# Fitting a nanobody to a PIG-L family deacetylase

A tryptophan sits on a helix of the target, a PIG-L family deacetylase from Nocardiaceae, with side chains from a nanobody's CDR2 and CDR3 loops gathered around its broad ring. That nanobody was the starting point for a series of candidates, each made from the running best and compared with it. All structures and binding outcomes here were computed predictions, not measurements.

Target sequence: MIDLDDEGTPAHLWTAWGAEHRALEIESCQRLVVVAPHPDDEILGAGGLIALARSNDIPVTVVIVTDGEGAYPGSASYTPRALASLRIEESRRAARVVGAQAPTRLGFPDGAVGSREDELTSALRGVLFRETGPDVWCATTWRNDGHPDHEAVGRATAAACTSSGATLLEFPVWMFQWAHPDDSVVPSDRARTLALPAKIVRTKLAAIDEYSSQTIAASTHPADRPILPPHVLERFAGRSETFFV

Starting nanobody: EVQLVESGGGLVQPGGSLRLSCAASGFTFSSMDLIHWVRRAPGKGEELVARILPFYDATYYADSVKGRFTISADISKNTAYLQMNSLRVEDTAVYYCARDQIIFQGHGMSFSPTHWGQGTLVTVSS

This is the structural model for those sequences.
């Protein structure tokens, strides 16, 4: 029998898919909030958006929901506490690279965000009420991205945006691996493509490199295999980003 | 133990229809489950025909069957279906139901090993 899903959907299919969508026009954005389930999601899905917004003097607030302490269960190299400390510092460096201020941390439990989804919604409402003014955009993980924390954060952020009137943008992360562009779950009619100038692409890639705990194996032990190996990273290294509006 | 039992195969004339069923046991469909229909024609390799993620109702079809075949699932019955319309001689094959699961361990994504049914024969001939 064939191996149906060894490395997931090839990245080049998503490049062709992305070329078919209307542009995301940043000129109407006056303030950007980015809500990430784990440290790195904000750069993978929206690092180009953040860098581009900052190059246009648009204020950006990055909110990271968990400290990412559960990324390597059974690791020979990381305890959850040590990993949380490491990923907090990586996220601060990544934010500096894209020109954003240090992320706001909410401290929700990694792997269990859904069990406290109502509390998260309330916290995000508070964040969005402090982001006053017209044309606030809020980018977060897609509600059907597959990972339970990504989906819970997506739902909570959508609810908070409804309350505040902020424009919701949903970025996929794991969709690119498990879905196919032709899948009915992929909301292609809602897709918008943000084109990234070459300088912005280089900035995004430099920010990804700050997350060395996610891209470089800490040891040869199987539990230390990187979360973001090259075939996964390829999906985020291109000249565009995708958002569902 | 995971088991997949296909049924609904048989002999049909070109232009006819069949409905295949895949009854799952040993697990209950979850948001992380993928159900596939794969076929093997005589003397040929395997071809992915259709796939569904039951909780998302997310479907994929091979170009060879688009517009003629419909995959669906009934979560309450733990069963997936393949409705095959406008059948052609080249659709003659053994049809297998297969399952794997999206696994998020830590933050990484992987797929479980695939579990296969025993297959059901579909013969399309005049």
């Amino acid at each position: 029998m064939i191996d149906l899903d060894d490395e997931g959907t090839p990245a080049h299919l998503w490049t062709a898919w992305g070329a078919e969508h209307r542009a995301l026009e940043i000129e109407s954005c006056q303030r950007l909030v980015v809500v990430a389930p784990h440290p790195d999601d904000e750069i993978l899905g929206a690092g180009g958006l953040i860098a581009l917004a900052r190059s246009n003097d648009i204020p950006v607030t990055v909110v990271i929901v968990t400290d990412g302490e559960g990324a390597y269960p059974g690791s020979a190299s990381y305890t959850p506490r040590a990993l949380a400390s490491l990923r907090i510092e990586e996220s601060r460096r990544a934010a500096r690279v894209v020109g954003a201020q240090a992320p706001t941390r909410l401290g929700f439990p990694d792997g269990a965000v859904g069990s406290r989804e109502d509390e998260l919604t309330s916290a995000l409402r508070g964040v969005l009420f402090r982001e006053t003014g017209p044309d606030v955009w809020c980018a977060t993980t897609w509600r059907n991205d597959g990972h339970p924390d990504h989906e819970a954060v997506g739902r909570a952020t959508a609810a908070a945006c409804t309350s505040s009137g902020a424009t919701l943008l949903e970025f996929p992360v794991w969709m690119f691996q498990w879905a196919h562009p032709d899948d009915s779950v992929v909301p292609s009619d809602r897709a918008r493509t943000l084109a990234l100038p070459a300088k912005i692409v280089r900035t995004k890639l430099a920010a990804i490199d700050e997350y060395s705990s996610q891209t470089i194996a800490a040891s040869t032990h199987p539990a230390d295999r990187p979360i973001l190996p090259p075939h996964v990273l390829e999906r985020f290294a291109g000249r565009s980003e995708t958002f569902f509006v | 133990e995971v088991q997949l039992v296909e049924s609904g195969g048989g002999l049909v004339q070109p232009g006819g229809s069949l409905r295949l069923s895949c009854a799952a046991s040993g697990f209950t469909f979850s948001s992380m489950d993928l159900i596939h229909w794969v076929r093997r024609a005589p003397g040929k390799g395997e071809e992915l025909v259709a796939r569904i993620l039951p909780f998302y109702d997310a479907t994929y079809y091979a170009d060879s069957v688009k517009g003629r075949f419909t995959i669906s699932a009934d979560i309450s019955k733990n069963t997936a279906y393949l409705q095959m319309n406008s059948l052609r001689v080249e659709d003659t094959a053994v049809y297998y139901c297969a399952r794997d699961q999206i696994i998020f361990q830590g933050h990484g994504m992987s797929f479980s090993p695939t579990h296969w049914g025993q297959g059901t024969l579909v013969t399309v001939s005049s």

Numbering is sequential along each chain and follows no antibody scheme. Every replacement is in the binder.

## Candidate 1: G106L

Versus the running best, the G106L variant was predicted to be a far weaker binder. G106, in CDR3, had hydrogen-bonded through its backbone to the target's H147, and with leucine there the nanobody could not be placed reliably. The loop may need glycine's small size or flexibility to reach that partner.

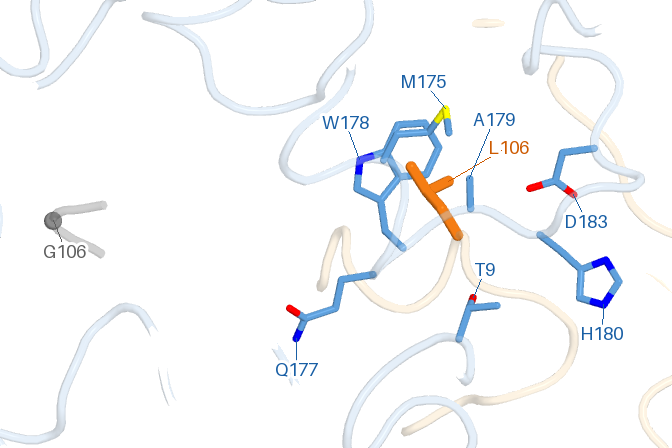
G106L overlaid on the earlier pose, with the old residue gray, the new one orange and target residues, including Q177, W178 and H180, blue. These views use one predicted model apiece and draw its polar contacts as dashes; the description keeps to bonds found in a majority of the models.

## Candidate 2: I102W

With I102W, the modelled interaction with the target was strongly disfavoured. The CDR3 isoleucine had rested against the target's W178, the tryptophan at the heart of the site. The variant gave no trustworthy pose, perhaps because a bulky double ring could not fit the same space.

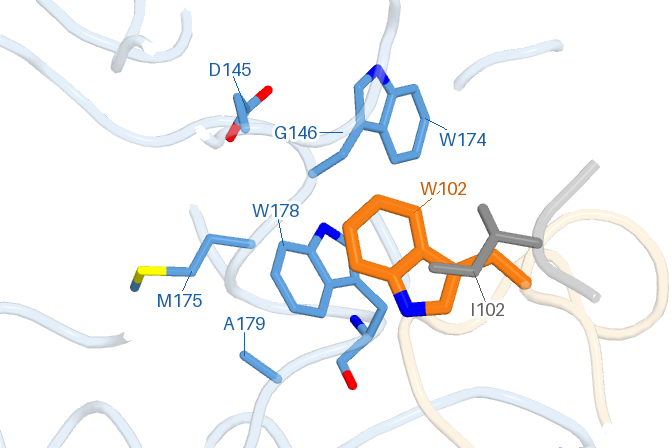
I102W overlaid on the earlier pose, near target residues G146, W174 and W178.

## Candidate 3: Q105G

Q105G on the binder sent predicted binding down against the running best. This CDR3 glutamine had only grazed the target's A71 and P73, and the variant's placement was uncertain. Such light contacts do not explain the loss, though an extra glycine might have loosened the loop.

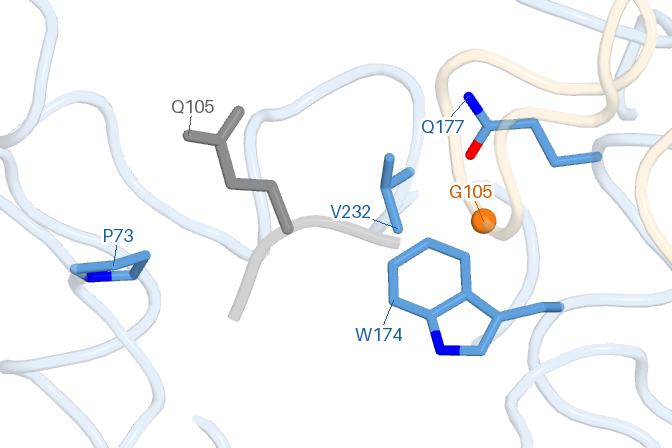
Q105G overlaid on the earlier pose, with target residues P73, W174 and Q177.

## Candidate 4: D100Q

Following D100Q, the complex was predicted to be more stable, and this became the running best. D100, in CDR3, had held its negative charge close to the target's D5, whereas neutral glutamine settled against the neighbouring L4. Relief of that repulsion and the new packing plausibly outweighed the hydrogen bonds lost elsewhere, from binder R51 to the target's W178 backbone and from binder Y56 to target E151.

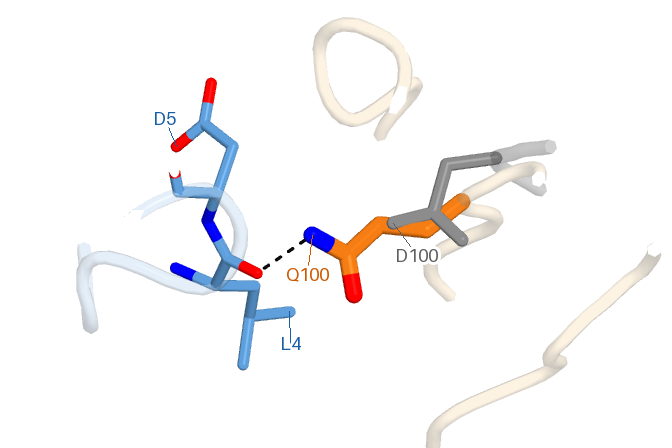
D100Q beside target residues L4 and D5.

## Candidate 5: A58V

In the presence of A58V, computed binding appeared diminished. The CDR2 alanine had touched the target's V185, but valine leaned on D183 instead. Although new contacts formed, including a salt bridge from binder R51 to target D6, the binder's I102 and F111 both lost their packing against target W178. The branched side chain may have nudged the interface out of alignment.

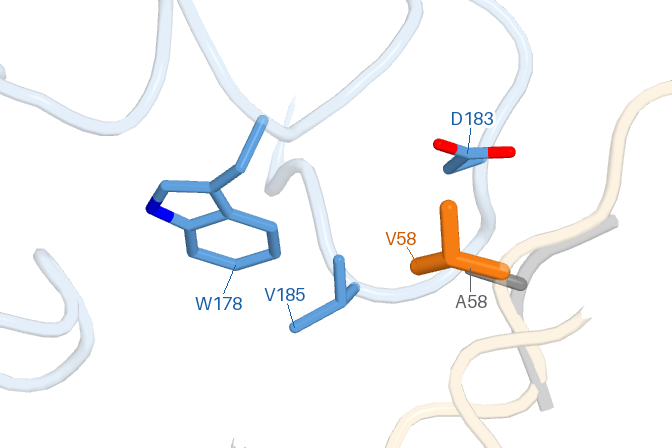
A58V with the old binder overlaid on the new pose, near target residues W178, D183 and V185.

## Candidate 6: G106I

Predicted affinity following G106I fell far below that of the running best. As with leucine, no dependable pose emerged to show whether the backbone bond to target H147 survived. Both results suggest that this part of CDR3 has little tolerance for bulk.

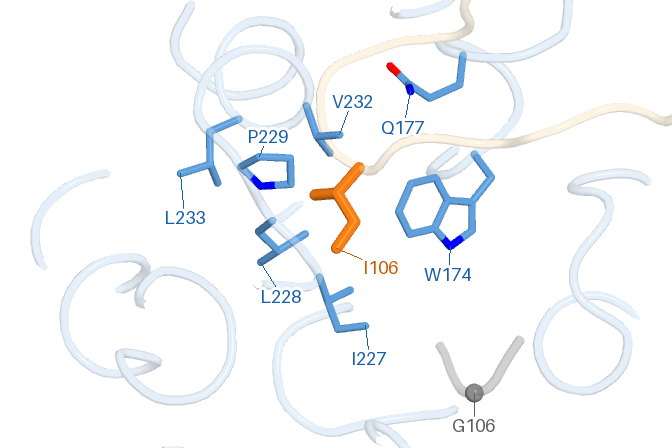
G106I overlaid on the earlier pose, near target residues W174, Q177 and I227.

## Candidate 7: H107E

Versus the running best, the H107E variant was predicted to be the stronger binder, and it was carried forward. The CDR3 histidine had nestled among the target's H38, G68, A71, D110 and I227, hydrogen-bonding to R87 and D110. Glutamate kept the contacts with H38, A71 and D110 and formed a salt bridge with R87, although it also brought negative charge near the target's D40 and D110. A slimmer polar side chain that engages R87 may suit this pocket better than a ring.

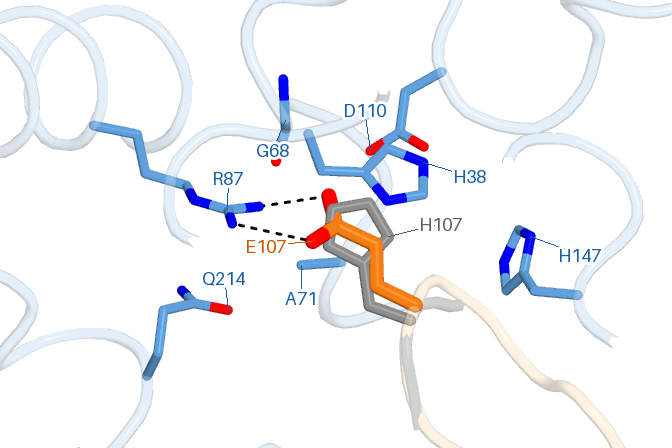
H107E among target residues H38, A71, R87 and D110.

## Candidate 8: E107G and M109A

With E107G and M109A together, the modelled interaction was heavily disfavoured. Glycine gave up the salt bridge to target R87 and the pocket packing, making backbone hydrogen bonds to target H147 and W174 instead. Nearby in CDR3, methionine had spanned the target's W174, Q177 and W178, while alanine reached only W174. Either loss could have mattered, and this candidate could not separate them.

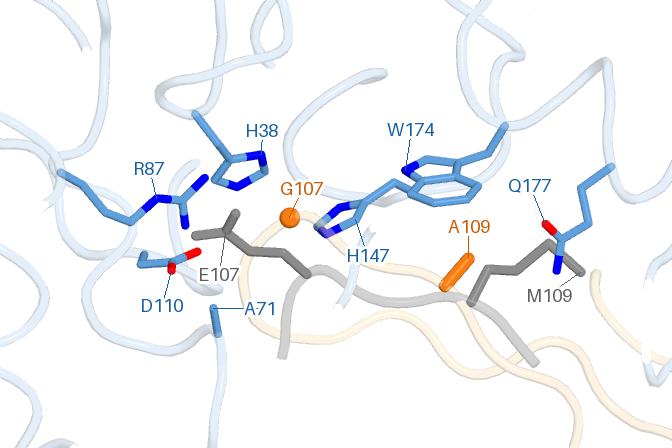
E107G and M109A with target residues including R87, H147, W174 and Q177.

## Candidate 9: Y56H

Y56H on the binder left predicted binding about flat, and the running best stood. At this stage the CDR2 tyrosine only brushed the target's E151, and histidine made no lasting contact. There was apparently little to lose.

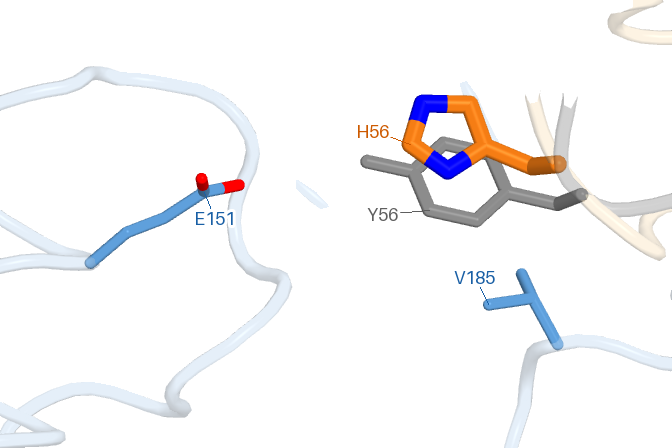
Y56H near target residues E151 and V185.

## Candidate 10: E107N

Following E107N, the complex was computed to be about equally stable, so glutamate stayed. Asparagine still lay against the target's H38 and A71, and it hydrogen-bonded to R87 and D110. A salt bridge therefore seemed dispensable, perhaps because a neutral amide also escapes repulsion from the pocket's aspartates.

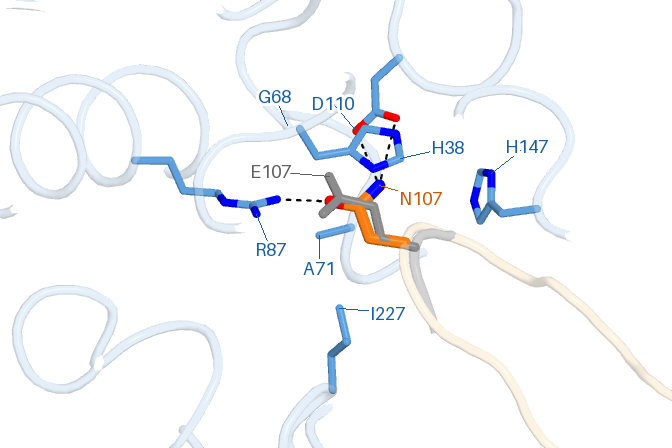
E107N among target residues H38, A71, R87 and D110.

## Candidate 11: G108I

In the presence of G108I, predicted binding appeared greatly diminished. This CDR3 glycine had made only glancing contact with the target's W174 and I227, and the variant could not be positioned with confidence. Glycine's value here may lie in permitting a turn that a rigid, branched residue resists.

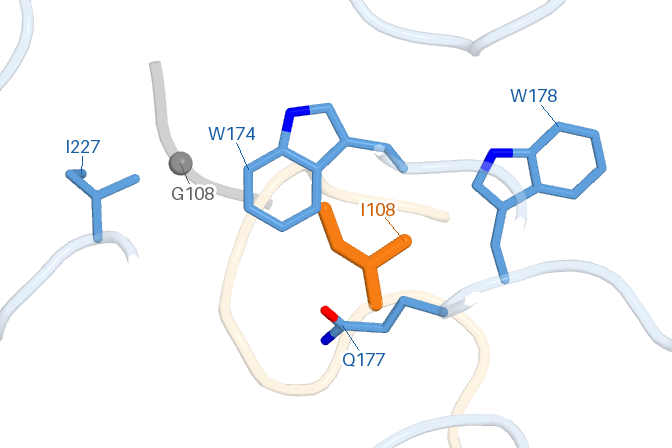
G108I overlaid on the earlier pose, with target residues W174, Q177, W178 and I227.

## Candidate 12: Y56F and F111L

Expected affinity following Y56F and F111L decreased relative to the running best. In CDR2, the new phenylalanine traded a faint touch on target E151 for packing against V185. In CDR3, F111 had lain across the target's D5, Q177 and W178, whereas leucine scarcely reached D5. That lost packing is a plausible cause, but neither replacement was tried alone.

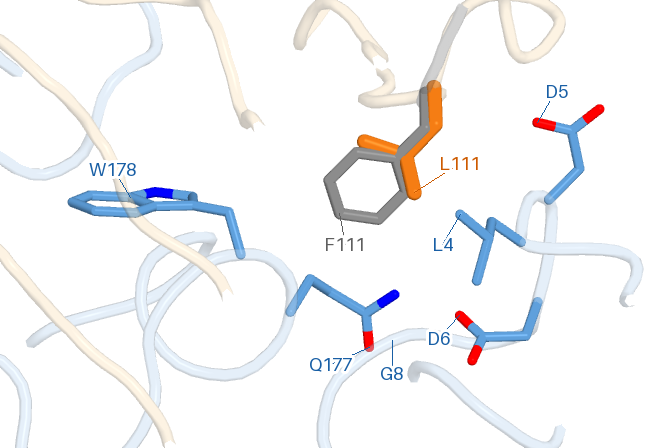
The F111L replacement near target residues D5, Q177 and W178.

## Candidate 13: F111N

Versus the running best, the F111N variant was predicted to be the weaker binder. Asparagine merely skimmed the target's L4 and D5, and the ring's contacts with Q177 and W178 were gone. With position 111 changed on its own, the case grew that a large aromatic side chain is useful for reaching the target's helix.

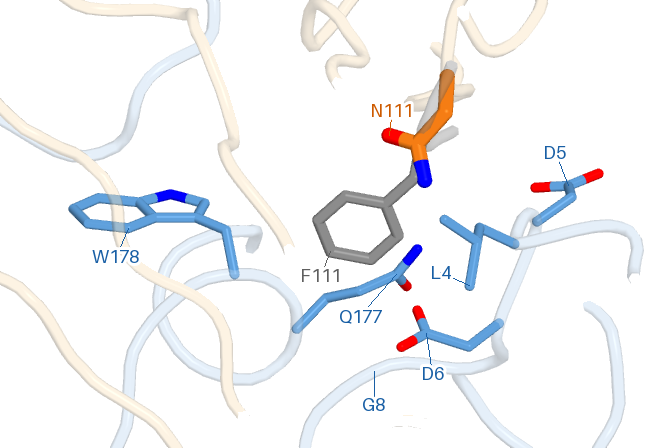
F111N near target residues L4, D5, Q177 and W178.

## Candidate 14: L34I

With L34I, the modelled interaction was essentially unaffected, and the replacement was not kept. Neither side chain at this CDR1 position made persistent contact with the target, so exchanging such similar residues probably disturbed little.

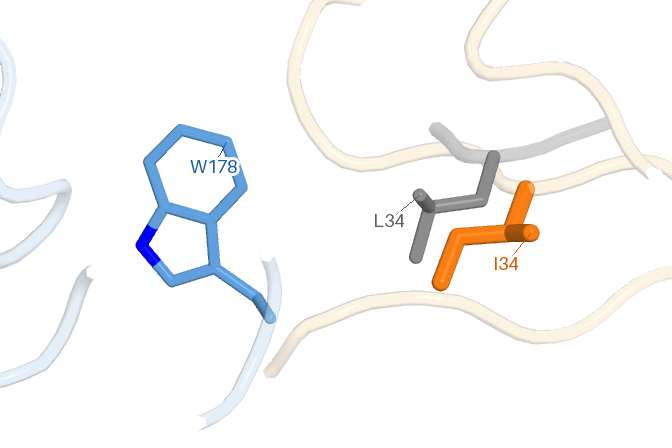
L34I shown with target residue W178.

## Candidate 15: F55K and A58S

F55K and A58S on the binder sent predicted binding sharply up, making this the running best. In CDR2, F55 had no regular partner, but lysine formed a salt bridge with the target's E151. Serine kept alanine's contact with target V185 and added a hydrogen bond to its backbone.

Between them, binder Y56 now lay against target N144 and E151 and hydrogen-bonded to the latter, while the salt bridge from binder K66 to target D182 was lost. The loop seemed better matched to this polar patch, though the credit belongs to the pair.

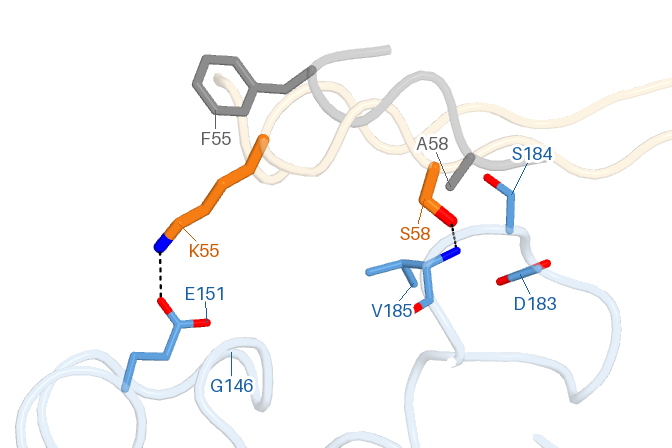
F55K and A58S with target residues including E151, S184 and V185.

## Candidate 16: Q100S

Following Q100S, the complex was predicted to be less stable. Glutamine had rested on the target's L4 and hydrogen-bonded to its backbone, while serine held no consistent contact. The pose shifted, and binder R51 switched its salt bridge from target D183 to D6. Since serine is also neutral, glutamine's reach probably mattered as well as its lack of charge.

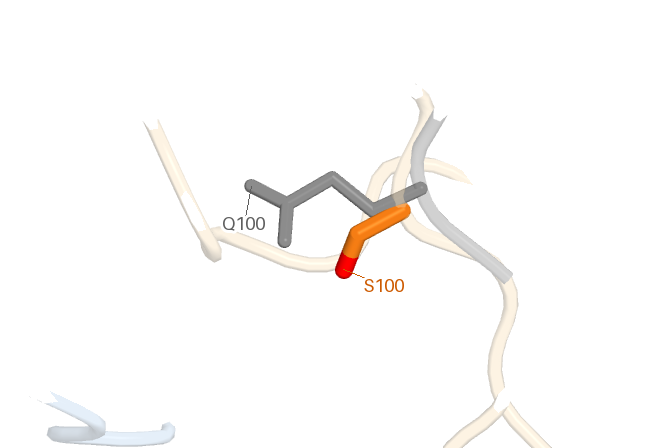
Q100S with the old binder overlaid on the new pose and no target residue close enough to draw.

## The overall best design

Candidate 15 was the overall best, carrying F55K, A58S, D100Q and H107E. It was predicted to bind far better than the start, with a confidently modelled interface.

Final nanobody: EVQLVESGGGLVQPGGSLRLSCAASGFTFSSMDLIHWVRRAPGKGEELVARILPKYDSTYYADSVKGRFTISADISKNTAYLQMNSLRVEDTAVYYCARQQIIFQGEGMSFSPTHWGQGTLVTVSS

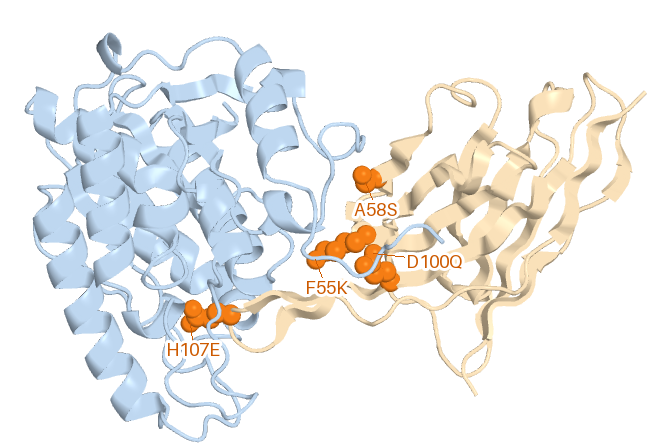
The whole final complex, with the target pale blue, the binder pale orange and the side chains that differ from the start as orange spheres.

## What this target wants from a binder

The predictions favour a hydrophobic cover over the target's W174 and W178, supplied by the binder's L53, I102, F104, M109 and F111. Around it, they favour well-placed polar groups: glutamate or asparagine at binder position 107 facing target R87, and glutamine at 100 reaching target L4, on the N-terminal stretch that the binder's framework also holds. In CDR2, they favour lysine at 55 together with serine at 58, addressing the target's E151 and V185.

They argue against bulky replacements for the binder's glycines at 106 and 108, tryptophan at 102, valine at 58 and glycine at 105. They also disfavour aspartate or serine at 100, trimming 107 and 109 together, and giving up the aromatic ring at 111.